# Design review: an antibody Fv against a DUF1508 domain-containing protein

The target is a DUF1508 domain-containing protein from Alphaproteobacteria: MNNITLAGPSLKINDPALRTGHISSPRRAIYMFEILRANAGGYFWRLKGANGETLCHSEVYTSKQSAQTGVDTAKRVAPLAQVHDRT

The starting Fv is: VH: QVQLVQSGAEVKKPGSSVKVSCKASGYTFTKGYMNWVRQAPGQGLEYLGIIDPKKGDTNYNEKFKGRVTITADKSTSTAYMELSSLRSEDTAVYYCARNKLISGPSRDAMDVWGQGTMVTVSS VL: DVVMTQSPLSLPVTLGQPASISCRSSQSLVNYDGENALYWFQQRPGQSPRRLIYQASNRASGVPDRFSGSGSGTDFTLKISRVEAEDVGVYYCMQAKQDPSTFGQGTKLEIK

Structure prediction before any mutation:
């Protein structure tokens, strides 16, 4: 990432999408895991994409702690996972 | 037809343990959670805990944590509830009750109940 | 724990007349999808509980249509449009929104 110069501003800078007095800052996409109460009891998580659409969800766990552990595992292994097309 | 058939009545002394069984039939045992609920004579219903028979995961009412153990045997389609360090106030009818799997994260709470198992704790 | 409070605790009713049972929770039972995690059970004398209503207003299979549930949030009602002799027993509400699930104290319905 890049930059500009002199006065007060030091030198960094220049992604047009991130600058300007006239343009609002770009809306930051918010991705989140939600841990939810399943109907009739139990817990599950789902992963929400930038537009609030559900990307995936877990199966149901009997405790919130187990659901949280599932989220932690998904976050850790997903960037390492390979994709196998079994079609 | 779905049925939950529980083990017979038990008479126990204070300080001992009891293990009640609940045999399920008429559905795929691993496609429903099993709850345990008790009812002291002349009193209301009290929740003990739940098991996922597929994974063996449990969640207990904190009031009974440390004394209650819920297990499941997939090969016999049977859930078990064991209560230890029994006291006279543990005298109750103990029920199993199923949460039916509907779809994905959806469960249908306590749609089928067992016939109940009387546990009497007396000196 | 979520406290479930039923009223009345004793409900004498004349055959053929309506009956109404109130259940209030100490916290909202509205879930993420807008459904209420509130259930009604009937326990006839000497029998196991039987589920009547799931998710506040849905009648369970095999339950006569004279039974109905209503309410949302913290206030719920079970109604029997015309009480029959077989309706004698104790009625319980239960919440499944928060662990542990908890029941109301029960409402004993009797024919007077």
């Amino acid at each position: 990432m890049n930059n500009i110069t002199l006065a007060g501003p030091s030198l960094k800078i220049n992604d047009p999408a991130l600058r300007t007095g006239h343009i609002s800052s770009p809306r930051r996409a918010i991705y989140m895991f939600e841990i939810l109460r399943a109907n009739a009891g139990g817990y599950f998580w789902r992963l929400k994409g930038a537009n609030g659409e559900t990307l995936c969800h877990s199966e149901v766990y009997t405790s919130k702690q187990s659901a949280q552990t599932g989220v932690d595992t998904a976050k850790r292994v997903a960037p390492l996972a390979q994709v196998h097309d079994r079609t | 037809q779905v049925q939950l058939v529980q083990s017979g009545a038990e008479v126990k002394k204070p300080g001992s343990s009891v293990k009640v069984s609940c045999k399920a039939s008429g559905y795929t045992f691993t496609k429903g959670y099993m709850n345990w609920v008790r009812q002291a004579p002349g009193q209301g219903l009290e929740y003990l805990g739940i098991i996922d028979p597929k994974k063996g995961d449990t969640n207990y009412n904190e009031k009974f944590k440390g004394r209650v153990t819920i297990t499941a045997d997939k090969s016999t389609s049977t859930a078990y509830m064991e209560l230890s360090s029994l006291r006279s106030e543990d005298t109750a009818v103990y029920y199993c009750a199923r949460n039916k799997l509907i779809s994905g994260p959806s469960r249908d709470a306590m749609d089928v109940w067992g016939q109940g198992t009387m546990v009497t704790v007396s000196s | 724990d979520v406290v479930m409070t039923q009223s009345p605790l004793s409900l004498p009713v004349t055959l053929g007349q309506p009956a109404s049972i109130s259940c209030r929770s100490s916290q909202s039972l509205v879930n993420y999808d807008g459904e209420n995690a509130l259930y009604w059970f009937q326990q006839r004398p000497g029998q196991s509980p039987r589920r009547l209503i799931y998710q506040a207003s849905n009648r369970a299979s095999g339950v006569p249509d004279r039974f109905s549930g209503s309410g949302s949030g913290t206030d719920f009602t079970l109604k029997i449009s015309r009480v029959e002799a077989e309706d004698v027993g104790v009625y319980y509400c239960m919440q499944a929104k928060q662990d542990p699930s908890t029941f109301g104290q029960g409402t004993k319905l009797e024919i007077k």

Numbering is sequential along each chain. Binder residues are marked VH or VL, and all others belong to the target.

The site consists mostly of strands and loops. VL meets Arg37, Tyr43 and the Asn39–Ala40 loop, VH covers Glu59 through Thr62, and CDR-H3 reaches both regions. All structures and outcomes here are computed, and none has been confirmed by experiment.

## The Ala40 loop and its surroundings

Step 1 combines VH Arg107 to Tyr in CDR-H3 with VL Ala96 to Thr in CDR-L3, and predicted affinity increases. The tyrosine rests against Val60, as the arginine does. The threonine keeps the contacts with Arg37 and Ala40 and adds a hydrogen bond to the Asn39 backbone, which VL Tyr39 now also reaches. Elsewhere, VH Lys54 takes over the Glu59 salt bridge from VH Lys55. A small hydroxyl side chain plausibly suits the loop's polar backbone, though neither mutation is tested alone. This variant becomes the parent.

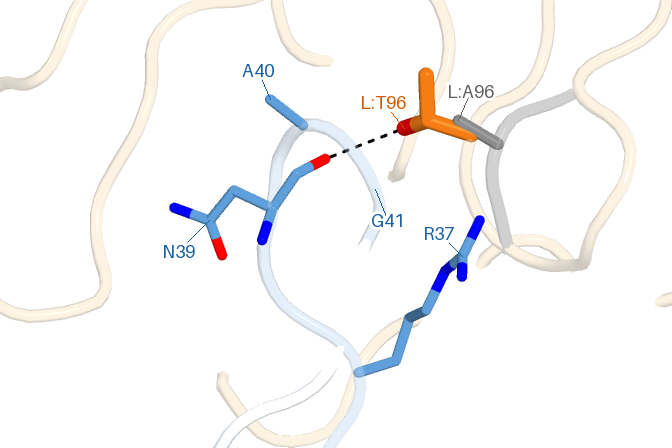
VL Ala96 to Thr beside Arg37, Asn39, Ala40 and Gly41, with the old side chain gray, the new one orange and target residues blue. Dashes in these pictures mark polar contacts in a single prediction; only those that persist from model to model count as bonds in the text.

Step 2, VH Ile50 to Gly in CDR-H2 with VL Thr96 to His, is a large predicted loss. In the parent, these positions contact Thr62 and the Ala40 loop, respectively. The variant cannot be placed reliably on the target, so its contacts are unknown. Glycine may leave a cavity, and histidine may crowd the loop. The parent stays.

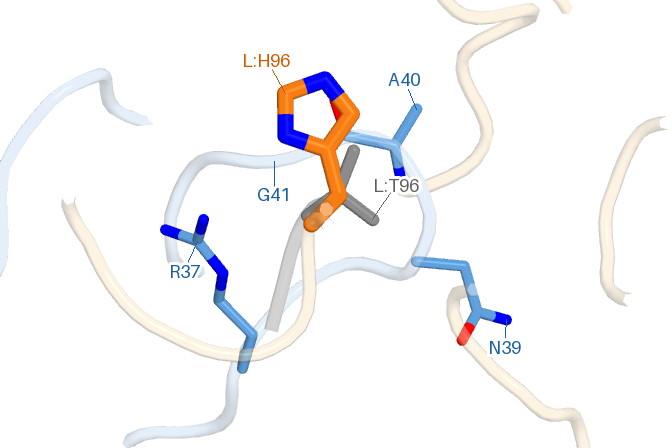
VL Thr96 to His, shown with Arg37, Asn39, Ala40 and Gly41.

In step 3, VH Ala109 to Tyr in CDR-H3 and VL Gln55 to His in CDR-L2 come out behind in the prediction. The tyrosine still contacts Ala40, and the histidine sits more firmly against Asn39, but VH Asn99 loses its hydrogen bond to the Ala40 backbone. Added bulk may disturb the loop's fit. Neither mutation is kept.

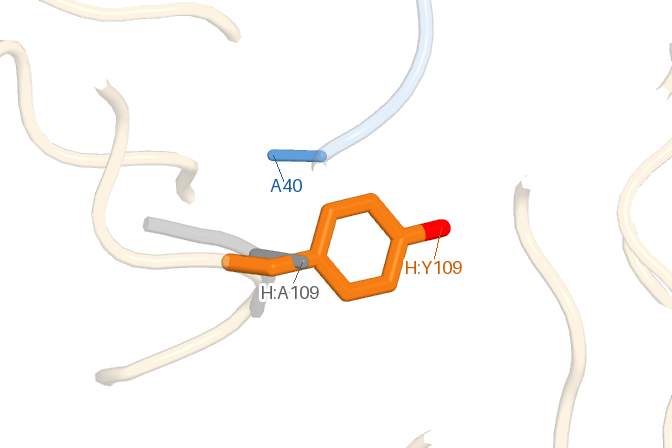
VH Ala109 to Tyr beside Ala40, with the old binder laid onto the new pose.

## Arg37 and the Val60–Thr62 stretch

Step 4 pairs VH Ile51 to Lys in CDR-H2 with VL Ser101 to Glu in CDR-L3 and is computed to be favorable. Either residue at VH 51 only grazes Thr62. The serine has no stable contact, whereas the glutamate forms a salt bridge with Arg37. VL Asp99 gives up its bonds to Arg37 and Tyr43, VL Lys97 loses its backbone bond to Arg37, and VH Lys55 pairs with Glu59 again. The glutamate may be a better-placed partner for the arginine. Both mutations enter the parent.

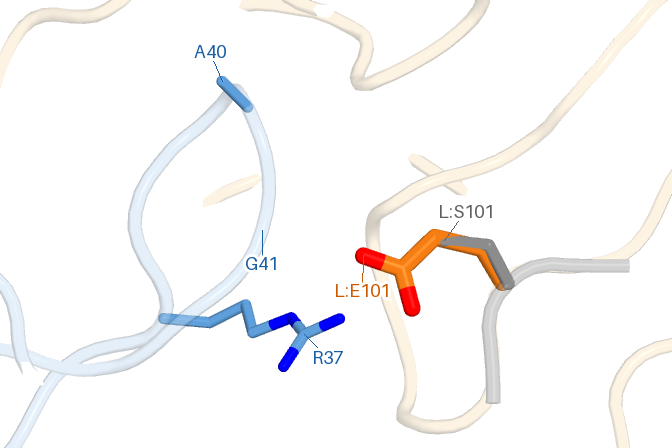
VL Ser101 to Glu near Arg37, Ala40 and Gly41.

Step 5 changes VH Pro105 to Ile and VH Tyr107 to Thr, both in CDR-H3, for a predicted gain. Isoleucine retains the proline's contacts with Phe44 and His57 and extends to Val60, from which the smaller threonine largely withdraws. A branched hydrophobic side chain may cover this patch better, although the two effects cannot be separated. Both carry forward.

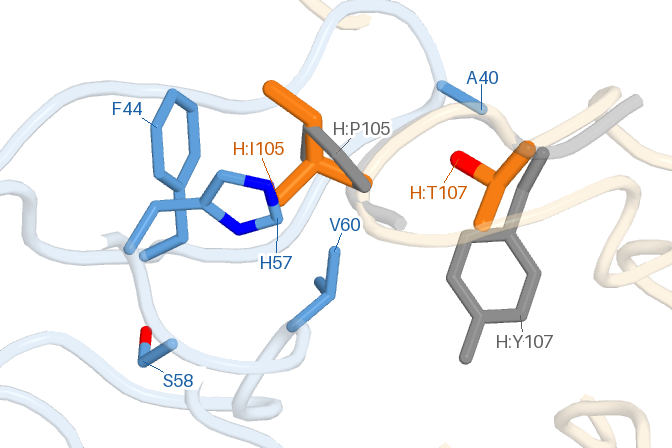
VH Pro105 to Ile and VH Tyr107 to Thr with Ala40, Phe44, His57, Ser58 and Val60, the old binder laid onto the new pose.

In step 6, VH Tyr33 to Phe in CDR-H1 and VH Lys51 to Ile leave predicted affinity about the same. Phenylalanine lacks the hydrogen bond to the Val60 backbone but lies against Val60 and Thr62, while VH Thr107 gains a bond to the Ala40 backbone. VH 51 remains peripheral. Unless the effects cancel, neither the hydroxyl nor the lysine matters much. The parent is unchanged.

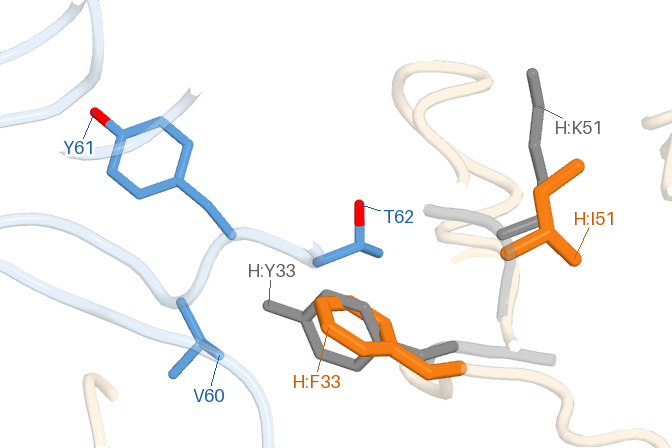
VH Tyr33 to Phe and VH Lys51 to Ile alongside Val60, Tyr61 and Thr62.

## From the Ala40 loop to the flanking patches

Step 7, VH Thr107 to Leu with VL Gln98 to Trp in CDR-L3, is computed to be roughly neutral. Leucine makes fuller contact with Ala40 and Val60, and its backbone bonds to Asn39. Tryptophan, like glutamine, only brushes Arg37. The extra contacts bring no evident benefit, and the parent stays.

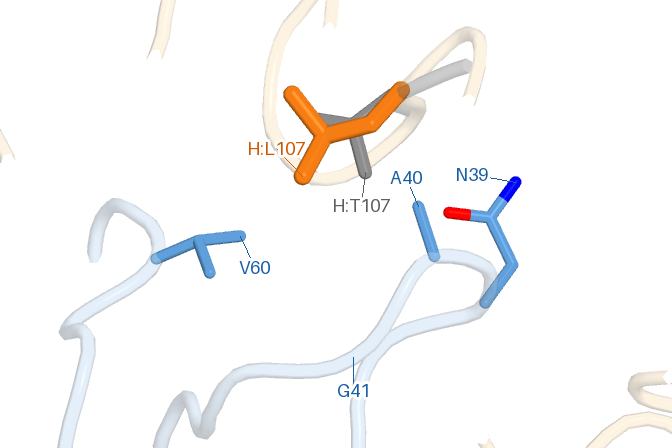
VH Thr107 to Leu with Asn39, Ala40, Gly41 and Val60.

With VH Ile105 to Leu and VL Glu101 to Arg in step 8, predicted affinity decreases. Leucine keeps Phe44 and His57 but misses Val60. Arginine bonds to the Ala40 backbone, which VH Asn99 releases, and puts a positive charge beside Arg37 in place of a salt bridge. Repulsion and poorer packing could both contribute, and the pair is dropped.

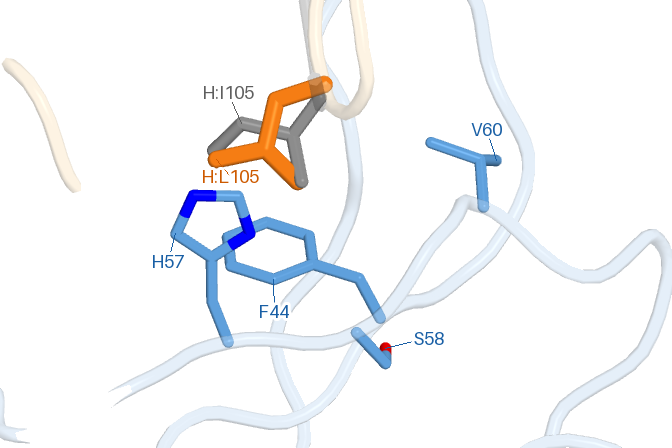
VH Ile105 to Leu near Phe44, His57, Ser58 and Val60.

Step 9 takes VL Tyr39 to Arg in CDR-L1 and VL Glu101 to Asp, and is inferior by the score. Arginine preserves the bond to the Asn39 backbone and adds contacts with that side chain and Ala40, while aspartate still pairs with Arg37. However, the bond from VH Asn99 to Ala40 disappears, as in steps 3 and 8, which may explain the cost. The parent stands.

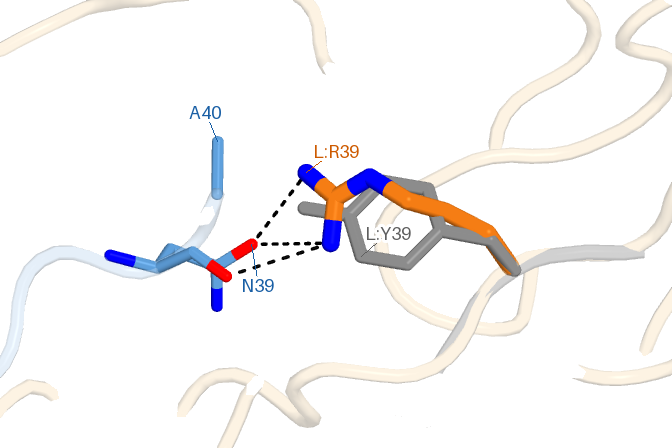
VL Tyr39 to Arg beside Asn39 and Ala40.

In step 10, VH Ile50 to Trp and VL Tyr39 to Phe come out about level in the prediction. Tryptophan keeps Thr62, bonds to its backbone and spreads onto Gly41 and Gly42. Phenylalanine trades the Asn39 hydrogen bond for contact with Ala40. VH 50 appears to have room for a large ring, though a gain may be masking a loss. Neither mutation is adopted.

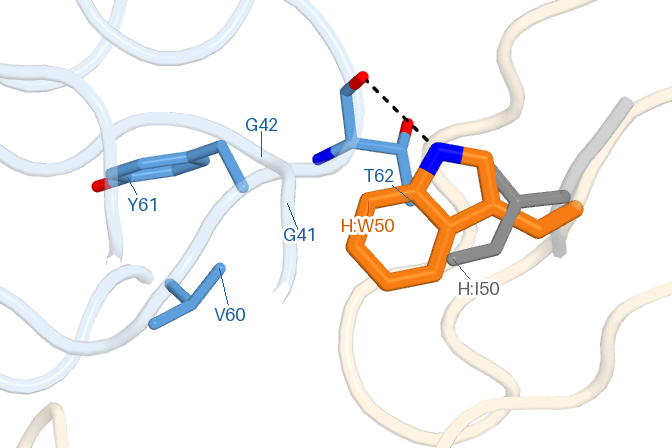
VH Ile50 to Trp with Gly41, Gly42, Val60, Tyr61 and Thr62.

## The rim at Arg37 and Tyr43

Step 11, VL Lys97 to Thr with VL Asp99 to Asn in CDR-L3, is computed to be unfavorable. Before and after, both positions only skim Arg37, and VL 99 also skims Tyr43. VH Asp57 loses contact with Ser66, but that also happens in the neutral step 6, so the contacts do not explain the result. The parent is retained.

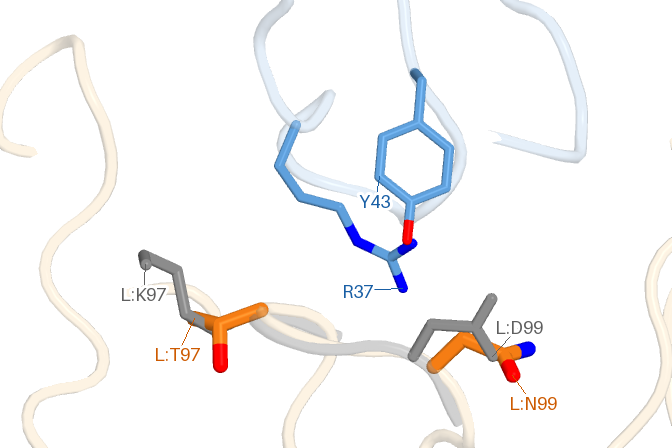
VL Asp99 to Asn and VL Lys97 to Thr near Arg37 and Tyr43.

Step 12 changes VL Lys97 to Gln and VL Asp99 to Tyr, and comes out far behind in the prediction. Both positions remain marginal, and the Ser66 contact is again lost. One possibility is that the aspartate's charge attracts Arg37 even without a steady salt bridge. The variant is set aside.

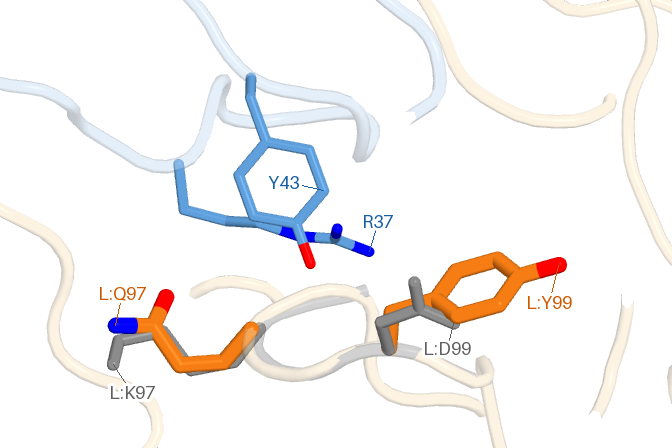
VL Asp99 to Tyr and VL Lys97 to Gln near Arg37 and Tyr43.

With VH Tyr33 to Ala and VL Asp99 to Leu in step 13, predicted affinity decreases sharply. Alanine forfeits both the packing and the hydrogen bond at Val60, while leucine stays at the fringe of Arg37 and Tyr43. The missing ring, the missing charge or both may be responsible. The parent stays.

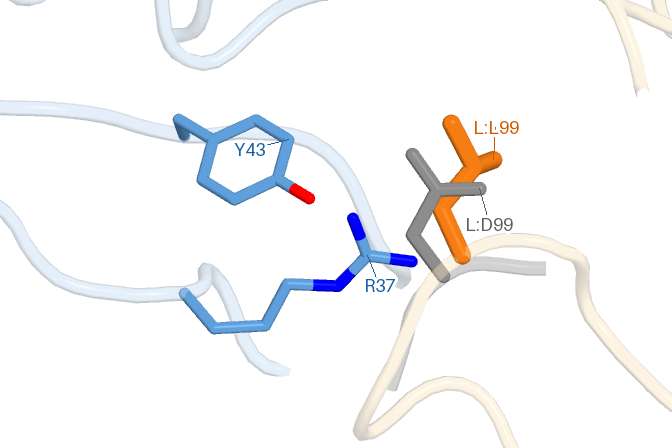
VL Asp99 to Leu, shown with Arg37 and Tyr43.

## Around Asn39 and Val60

Step 14 pairs VL Asp33 to Gln in CDR-L1 with VL Glu101 to Gln and is far inferior by the score. The aspartate's hydrogen bond to Asn39 and the glutamate's salt bridge both vanish, as does the bond from VL Asn31 to the Arg37 backbone. VL Asp99 returns to Arg37, apparently without compensating. Neutral amides seem poor substitutes for this pair of acids, and neither is kept.

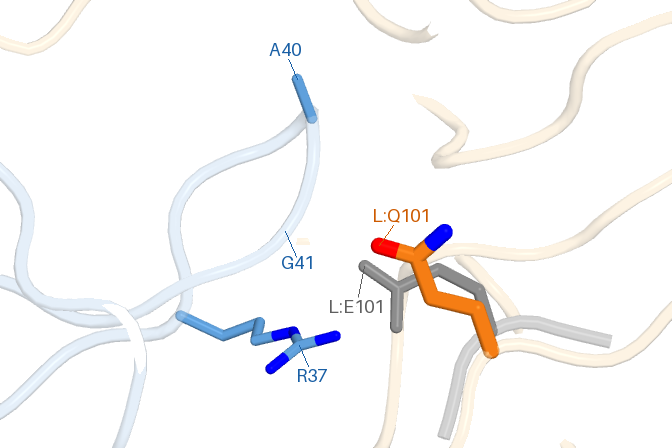
VL Glu101 to Gln beside Arg37, Ala40 and Gly41.

In step 15, VH Tyr33 to Phe and VL Ala37 to Leu in CDR-L1 give essentially no predicted change. Leucine turns a glancing contact with Asn39 into packing. Phenylalanine behaves as in step 6, losing the Val60 hydrogen bond while covering Val60 and Thr62, which again suggests that the hydroxyl is dispensable. The parent remains.

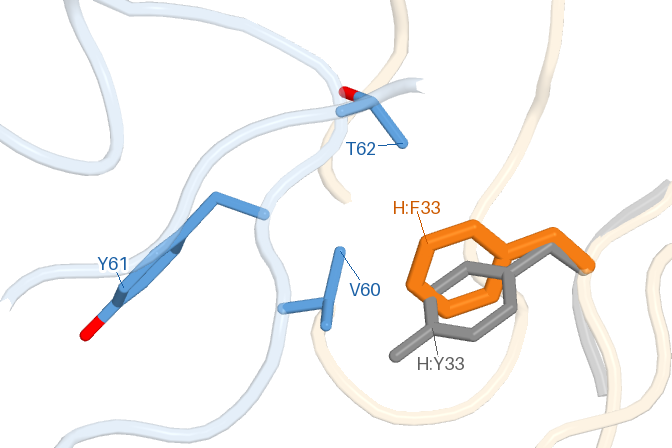
VH Tyr33 to Phe with Val60, Tyr61 and Thr62.

## The whole interface

The best design is the step 5 variant, with predicted affinity far above that of the start. It carries VH Lys51, VH Ile105, VH Thr107, VL Thr96 and VL Glu101.

Its sequence is: VH: QVQLVQSGAEVKKPGSSVKVSCKASGYTFTKGYMNWVRQAPGQGLEYLGIKDPKKGDTNYNEKFKGRVTITADKSTSTAYMELSSLRSEDTAVYYCARNKLISGISTDAMDVWGQGTMVTVSS VL: DVVMTQSPLSLPVTLGQPASISCRSSQSLVNYDGENALYWFQQRPGQSPRRLIYQASNRASGVPDRFSGSGSGTDFTLKISRVEAEDVGVYYCMQTKQDPETFGQGTKLEIK

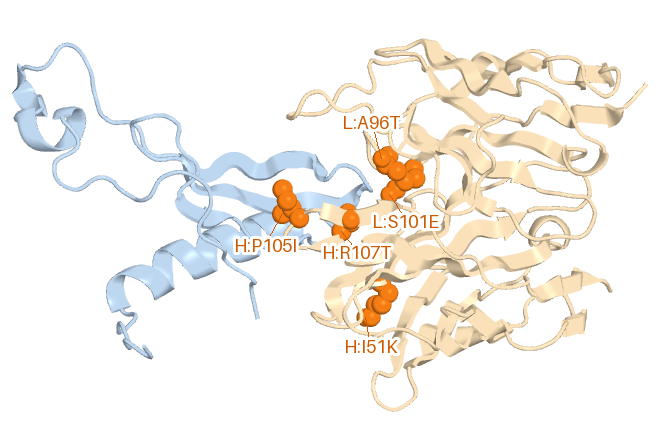
The final complex, with the target pale blue, the binder pale orange and side chains that differ from the start as orange spheres.

Because the mutations come in pairs, preferences at single positions are inferences. Near Arg37, the predictions favor acids: glutamate at VL 101 and aspartate at VL 99, despite the latter's faint contacts. Around Asn39 and Ala40, they favor hydrogen bonds from VL Asn31, VL Asp33, VL Thr96 and VH Asn99, with a small residue at VH 109.

Across the rest of the site, they favor isoleucine at VH 105 over Phe44, His57 and Val60, an aromatic ring at VH 33, and a substantial hydrophobic side chain at VH 50. In the modelled complex, VH Lys54 and VH Lys55 pair with Glu59, while VH 57 through 59 form hydrogen bonds with Thr62. VH 51, VH 107, VL 37 and VL 98 appear tolerant.

The predictions weigh against removing the VL acids, placing positive charge at VL 101, crowding the Ala40 loop, and trimming VH 33 or VH 50 to a minimal side chain.